How does a binder cover a surface made largely of aromatic and aliphatic side chains while still satisfying the polar groups scattered among them? That was the problem posed by this site on a bacterial DUF7660 domain-containing protein, and the binder was a nanobody. Every structure and binding effect described here was inferred by computation, and none was observed.

Target sequence: MNPTLFELVNKVADETTFLNFLDALRKDKLANEEWANETIELFLDAAVEWGTASTNGLPYYEKPDNPWRRCAQILYMGKVYE

Starting nanobody: QVQLVESGGGLVQAGGSLRLSCAASGRSIKTYTIGWFRQAQGKEREFVATITKGSGSTYYTNSVKGRFTISRDDATNTVYLQMNSLKPEDTAIYYCAATRTSDRGTLSYAWIYPYWGQGTQVTVSS

Co-folded model of the target and the binder:
């Protein structure tokens, strides 16, 4: 059973686990999973918008202290945030 | 962007029922998985129920299973939470939330839902 992208994001703690997540995100796009943001421009816009809005946390999101995990979360939201 | 507005909260006696509505606008709800979460005063927010885009599969937290039913009406762009046999422990602000993720095993986690309503208060008196 392969871990989900969400499980991998939550396991990100260092460069190695970040690169593993990034590779999983790439493979998810290649498998033609429906993405909210199908172009690199839309993906980056979503990541910036959510990343900026969540800089001080959100009511239902606690910003992690670990910068690798924070970056991985921003990239994950590049897939799903509109 | 999808906007969500909850309604239908109120005060009800234990054993009673309420039906919450989550009305969506801006985008069709067909392409979103919708979840309900609740937060009691002084407690952490908790997952209640979700209904998936596409198949419409439903999932419930154990404490509401058999008492609550989530449903969707794509024609009216609305999701409902029918709450029966209410208990004082169900007292909380109820929030609906929307996501486009296909990661089915994660739908109980609040932070994967980028869009949220403002909440509706449900108070169950003993």
């Amino acid at each position: 059973m392969n871990p989900t992208l969400f499980e991998l994001v939550n396991k990100v703690a260092d460069e190695t686990t970040f690169l593993n997540f990034l590779d999983a995100l790439r493979k998810d796009k290649l498998a033609n999973e429906e993405w909210a943001n199908e172009t690199i421009e839309l993906f980056l816009d979503a990541a910036v918008e959510w990343g900026t809005a969540s800089t001080n946390g959100l009511p239902y999101y606690e910003k992690p202290d670990n910068p690798w995990r924070r970056c991985a979360q921003i990239l994950y939201m590049g897939k799903v945030y509109e | 962007q999808v906007q969500l507005v909850e309604s239908g909260g109120g005060l009800v006696q234990a054993g009673g029922s309420l039906r919450l509505s989550c009305a969506a606008s801006g985008r069709s709800i067909k392409t979103y998985t919708i979840g309900w979460f609740r937060q009691a005063q002084g407690k952490e927010r908790e997952f209640v129920a979700t209904i998936t885009k596409g198949s419409g599969s439903t999932y419930y937290t154990n404490s509401v299973k058999g008492r609550f039913t989530i449903s969707r009406d794509d024609a009216t762009n609305t999701v409902y939470l029918q709450m029966n046999s209410l208990k004082p422990e169900d007292t909380a602000i109820y929030y609906c939330a929307a996501t486009r993720t296909s990661d089915r095993g994660t739908l109980s986690y609040a932070w994967i839902y980028p869009y949220w309503g403002q909440g509706t208060q449900v108070t169950v008196s003993s």

Numbering runs sequentially along each chain, without an antibody scheme. At the start, the binder's CDR3 lay across the target's F6, Y76, M77 and Y81, while CDR1 reached the target's acidic E82. Each mutant was built from the best design so far, the incumbent, and compared with it.

## Mutant 1: positions 103 and 109

With D103->W and Y109->I in CDR3, the complex was predicted to form far less readily. The binder's D103 had hydrogen-bonded to the target's Y76, and Y109 had rested against the target's F6. The mutant could not be placed reliably, so losing a hydrogen-bond acceptor and losing an aromatic ring both remained possible causes.

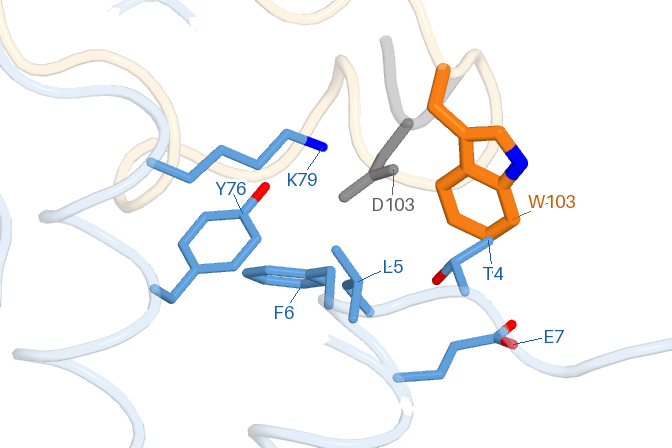
D103->W laid onto the earlier pose near the target's F6, Y76 and K79, with the old side chain gray, the new one orange and target residues blue. These views use one predicted model apiece and draw its polar contacts as dashes; some don't hold up in repeat predictions, and the text doesn't count them.

## Mutant 2: positions 27, 32 and 112

After R27->H and Y32->K in CDR1 and I112->F in CDR3, the modelled interface was plausibly much less stable. R27 had formed a salt bridge, and Y32 a hydrogen bond, with the target's E82, while I112 had touched its F6 and Y76. Histidine is shorter than arginine and mostly neutral, and phenylalanine needs more room than isoleucine, but no dependable structure emerged to test either explanation.

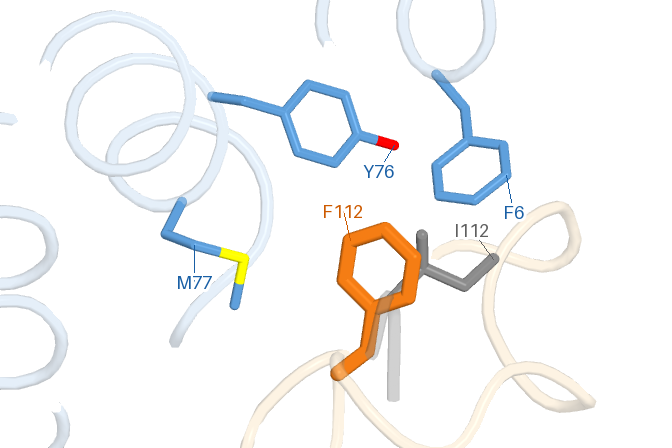
I112->F beside the target's F6, Y76 and M77.

## Mutant 3: positions 101 and 112

According to the prediction, the mutant carrying T101->S and I112->M in CDR3 bound worse than the incumbent. T101 had hydrogen-bonded to the target's Y76 and leaned on its V80. Serine kept the hydroxyl but dropped the methyl, and methionine replaced a branched chain with a flexible one. Both might have loosened the fit, although the new contacts were uncertain.

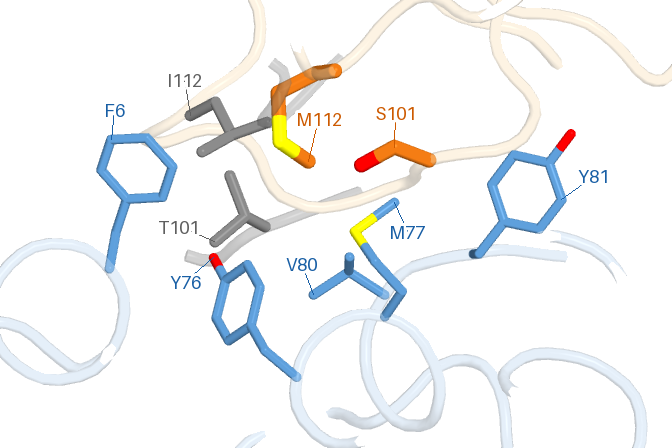
I112->M and T101->S among the target's F6, Y76, M77, V80 and Y81.

## Mutant 4: positions 101 and 109

Binding-wise, the mutant with T101->H and Y109->L was computed to be severely impaired. It put an imidazole where a compact threonine had met the target's Y76 and V80, and removed the ring that had met F6. Crowding or lost aromatic contact could have been responsible, but the binder's position was unresolved.

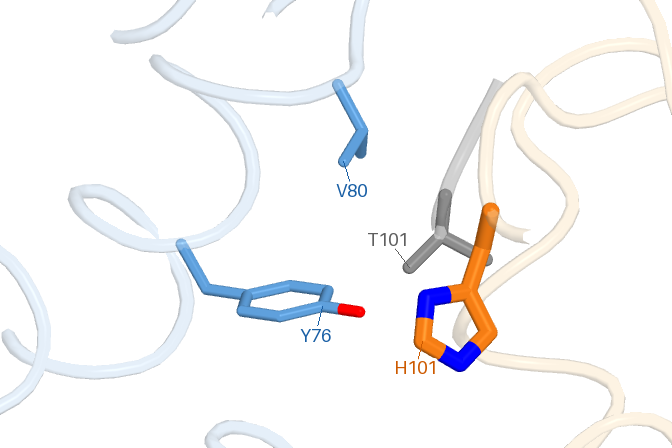
T101->H laid onto the earlier pose by the target's Y76 and V80.

## Mutant 5: positions 30, 110 and 114

Predicted binding with K30->R in CDR1 and A110->L and P114->D in CDR3 worsened sharply. K30 had made no lasting contact, A110 had grazed the target's Y60, and P114 had sat against its Y81. The mutant added bulk at 110 and exchanged a rigid ring for a charge at 114. With no trustworthy pose, none of the mutations could be singled out.

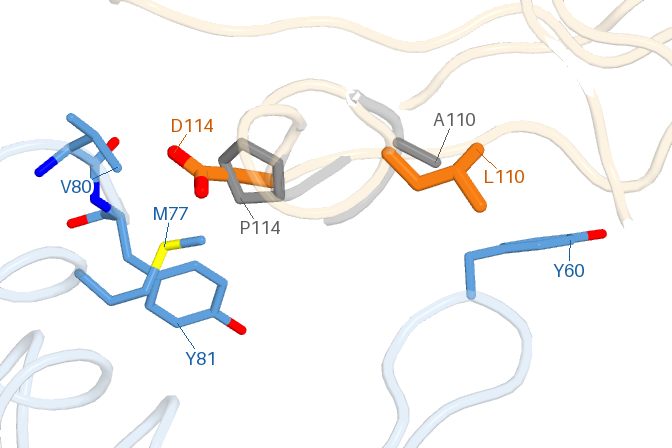
P114->D and A110->L laid onto the earlier pose near the target's Y60, M77, V80 and Y81.

## Mutant 6: positions 100 and 111

In silico, R100->K with W111->Y in CDR3 was expected to lower affinity. R100 had touched the target's A36 and formed a salt bridge with E82, and W111 had nestled among its F6, V9, Y61, Q73, Y76 and M77. Charge and aromaticity both survived, so the particular shapes of guanidinium or indole may have mattered, though the mutant's placement was doubtful.

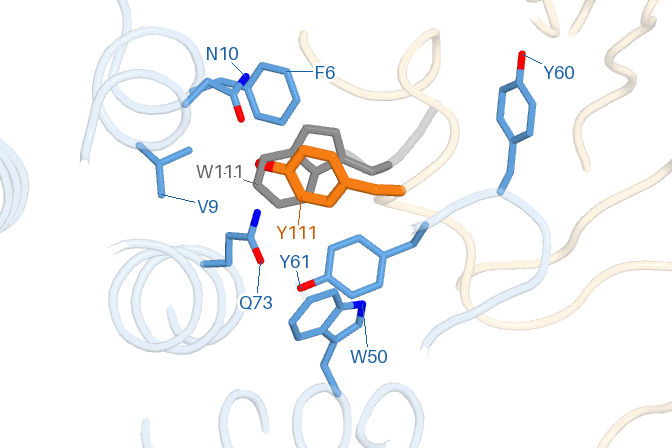
W111->Y with the target's F6, V9, W50, Y61 and Q73.

## Mutant 7: positions 103 and 111

With D103->V and W111->V, the complex was expected to form much less readily. Valine could neither accept a hydrogen bond from the target's Y76 nor fill the space the indole had occupied. An emptied hydrophobic patch was a reasonable suspicion, but there was no reliable structure and neither mutation was tested alone.

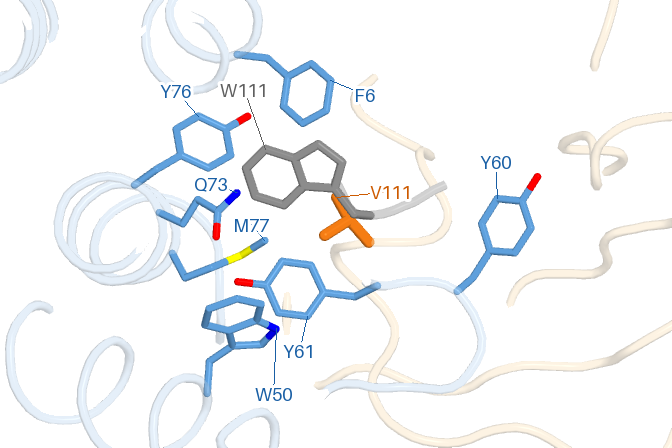
W111->V amid the target's F6, W50, Y61, Y76 and M77.

## Mutant 8: positions 112 and 115

The predicted interface after I112->T and Y115->F in CDR3 was plausibly less stable. Y115 had lain against the target's Y81 and E82 and hydrogen-bonded to the E82 backbone. The mutant lost that tyrosine's hydroxyl and introduced another at 112, where isoleucine had met F6 and Y76. Either could have been costly, and the pose was too uncertain to decide.

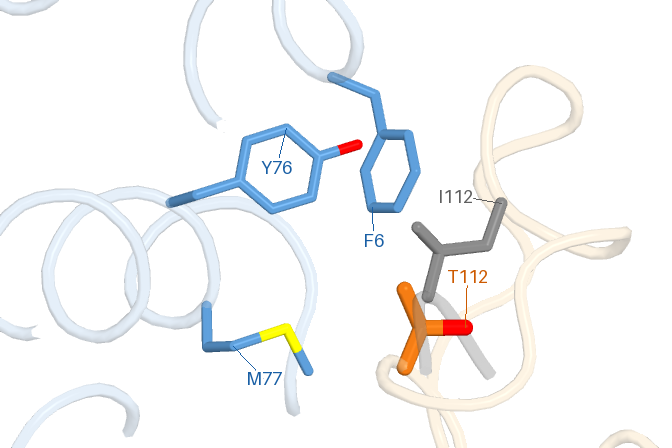
I112->T next to the target's F6, Y76 and M77.

## Mutant 9: positions 101, 102 and 112

The prediction had the mutant with T101->S, S102->T and I112->F, all in CDR3, binding worse than the incumbent. S102 had no persistent target partner. The other mutations again trimmed the side chain beside the target's V80 and enlarged the one beside F6, which may have spoiled the fit. No convincing arrangement was found.

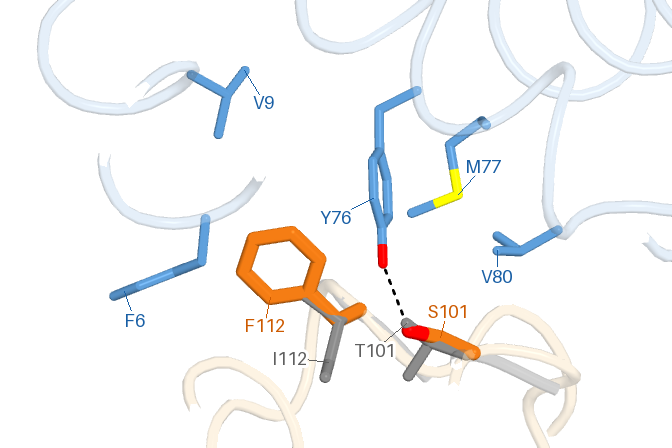
I112->F and T101->S with the target's F6, Y76, M77 and V80.

## Mutant 10: positions 103 and 109

As for binding, the mutant with D103->Y and Y109->L was modelled as badly impaired. It replaced the carboxylate at the target's Y76 with a ring, and the ring at F6 with an aliphatic chain. Its contacts could not be established. Every mutant that removed Y109 had now fared poorly, but each carried another mutation too.

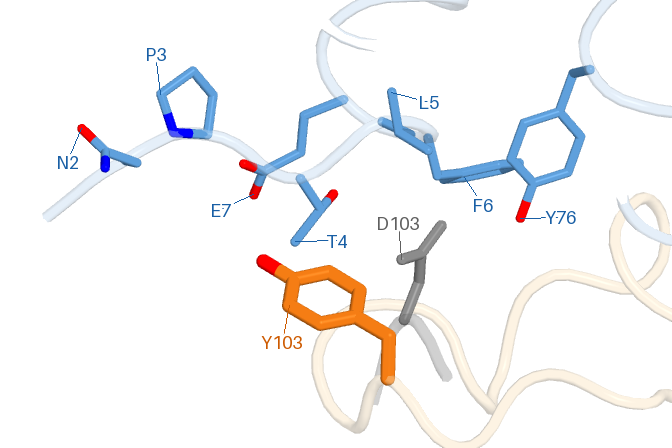
D103->Y laid onto the earlier pose near the target's T4, F6, E7 and Y76.

## Mutant 11: positions 112 and 114

Predicted binding with I112->V and P114->D improved greatly, and this mutant became the incumbent. The binder shifted on the target. V112 kept the contact with F6, gave up Y76, and made a backbone hydrogen bond to the target's W50. Where proline had met only Y81, D114 also reached the target's W50, A53 and S54, and hydrogen-bonded to Y81.

The salt bridges rearranged as well. The binder's R27 and R100 lost theirs to E82, its K53 gained one, and R100 paired with the target's E49. A smaller residue at 112 and an acceptor at 114 perhaps allowed the new seating together. P114->D had also been in mutant 5, so its value seemed to depend on the accompanying mutations.

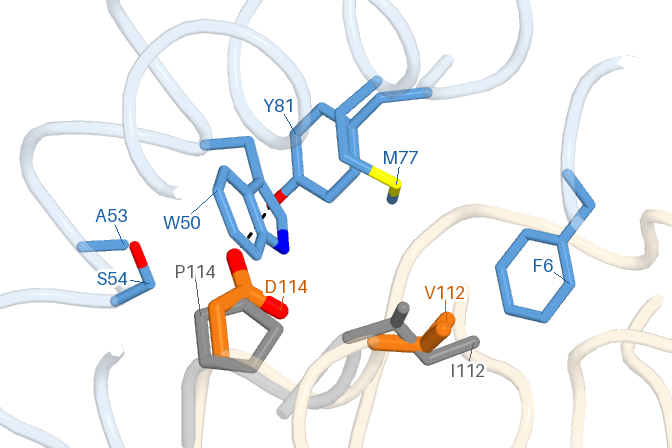
P114->D and I112->V, with the old binder laid onto the new pose, beside the target's F6, W50, A53, S54 and Y81.

## Mutant 12: positions 100 and 103

In silico, R100->S with D103->R lowered the expected affinity steeply. In the incumbent, R100 had bridged to the target's E49 and lain along Y81 and E82, while D103 had hydrogen-bonded to Y76 and touched V80. Serine lacked arginine's reach and charge, and a long cation may have suited the V80 surface poorly. The mutant gave no credible pose to check this against.

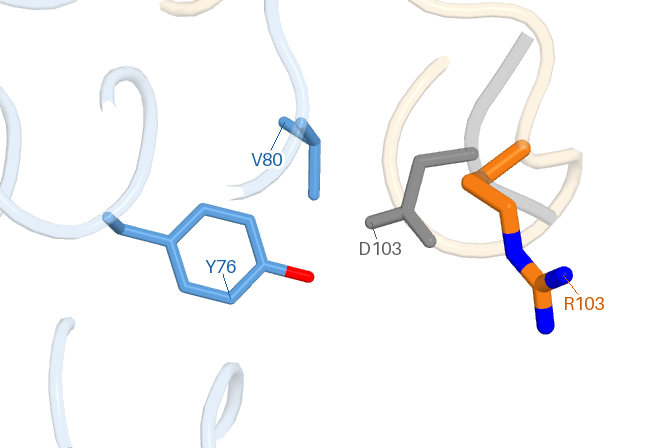
D103->R laid onto the earlier pose by the target's Y76 and V80.

## Mutant 13: positions 53, 101 and 105

With K53->L in CDR2 and T101->V and G105->E in CDR3, the complex was predicted to form more readily, and all three were carried forward. The binder's L53 still touched the target's E82, without the salt bridge. V101 lost threonine's hydrogen bond to the V80 backbone but added Y81 to its contacts with M77 and V80. Where glycine had only brushed F6, E105 lay against the target's T4 and F6 and hydrogen-bonded to T4, albeit near the like-charged E7.

Elsewhere, the binder's S102 gained a hydrogen bond to E82, R100 lost its bridge to E49, and D103 let go of Y76 and V80. Broader packing and new hydrogen bonds apparently outweighed the losses.

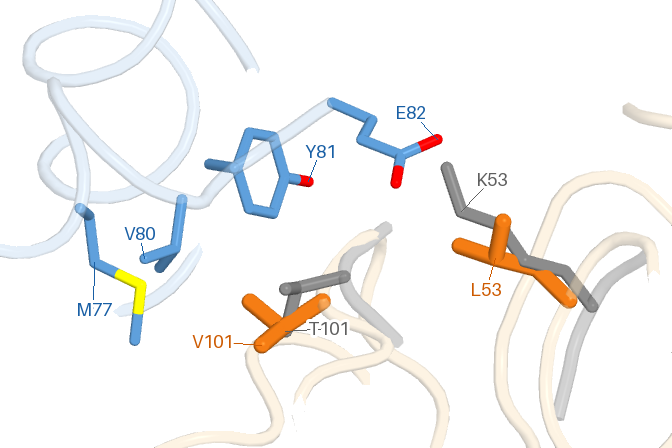
T101->V and K53->L with the target's M77, V80, Y81 and E82.

## Mutant 14: positions 100, 105 and 114

After R100->I, E105->S and D114->P, the computed interface was plausibly far less stable. I100 still touched the target's Y81 and E82 but lost the backbone hydrogen bond to E82. S105 made no sustained contact, leaving T4 and F6 behind. P114 kept aspartate's neighbors but could not hydrogen-bond to Y81. The binder's L53, V101 and T106 also lost contacts. The pattern suggested that polar anchors helped hold the packing in place, though their separate contributions were unknown.

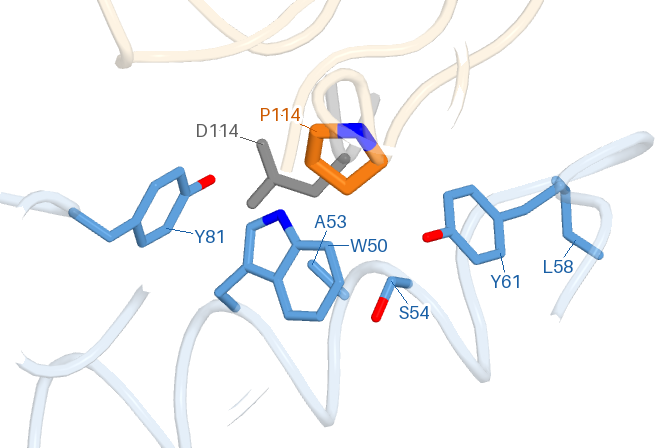
D114->P among the target's W50, A53, S54 and Y81.

## Mutant 15: positions 106 and 114

By the prediction, the mutant with T106->R and D114->Q in CDR3 bound far worse than the incumbent. T106 had sat against the target's F6 and Y76, and D114 against its W50, A53, S54 and Y81. Both replacements were longer and changed the charge, so they may not have fitted, but the resulting pose was unreliable.

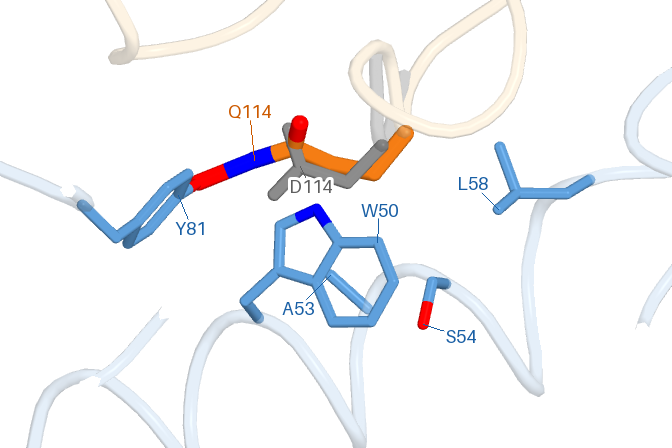
D114->Q near the target's W50, A53, S54 and Y81.

## Mutant 16: positions 34 and 103

In binding terms, the mutant with I34->V in CDR1 and D103->L was predicted to be improved, and both mutations were kept. Position 34 had no stable target contact before or after. D103 had by now only skimmed the target's Y76, whereas L103 settled against V80, and the binder's E105 was no longer close to the target's E7. Replacing an idle carboxylate with a hydrocarbon plausibly helped, although an indirect effect of V34 could not be excluded. Earlier substitutions at 103, including hydrophobic ones, had come with other mutations and displaced an aspartate that was still hydrogen-bonded.

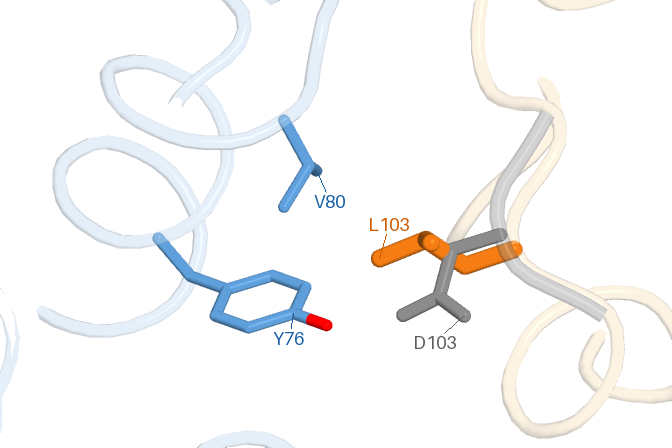
D103->L beside the target's Y76 and V80.

## What the target wanted

Mutant 16 was the best design overall, with a confidently modelled interface and far better predicted binding than the start. It carried I34->V, K53->L, T101->V, D103->L, G105->E, I112->V and P114->D.

Final nanobody: QVQLVESGGGLVQAGGSLRLSCAASGRSIKTYTVGWFRQAQGKEREFVATITLGSGSTYYTNSVKGRFTISRDDATNTVYLQMNSLKPEDTAIYYCAATRVSLRETLSYAWVYDYWGQGTQVTVSS

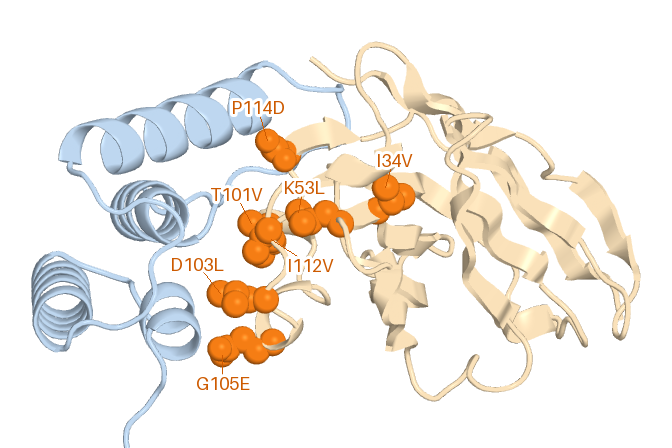
The final complex, with the target pale blue, the binder pale orange and side chains that differ from the start as orange spheres.

The predictions favored an interface carried by CDR3. The binder's large W111 covered the target's F6, V9, W50, Q73 and M77 and hydrogen-bonded to N10, with aromatic Y109 and compact T106 and V112 also around F6. Aliphatic residues at 101 and 103 suited the target's V80, while framework R45, Y95 and W116 covered its L58, Y60 and Y61 loop.

They also favored well-placed hydrogen bonds: the binder's short, acidic D114 to the target's Y81, E105 to T4, and S102 and the R100 backbone to E82. The final interface did without salt bridges. Mutants that shrank W111, replaced R100, Y109 or D114, or put a long cation at 103 or 106 all fared worse. Because mutations always came in groups, these are changes the predictions warn against in combination, with no proof about any single one.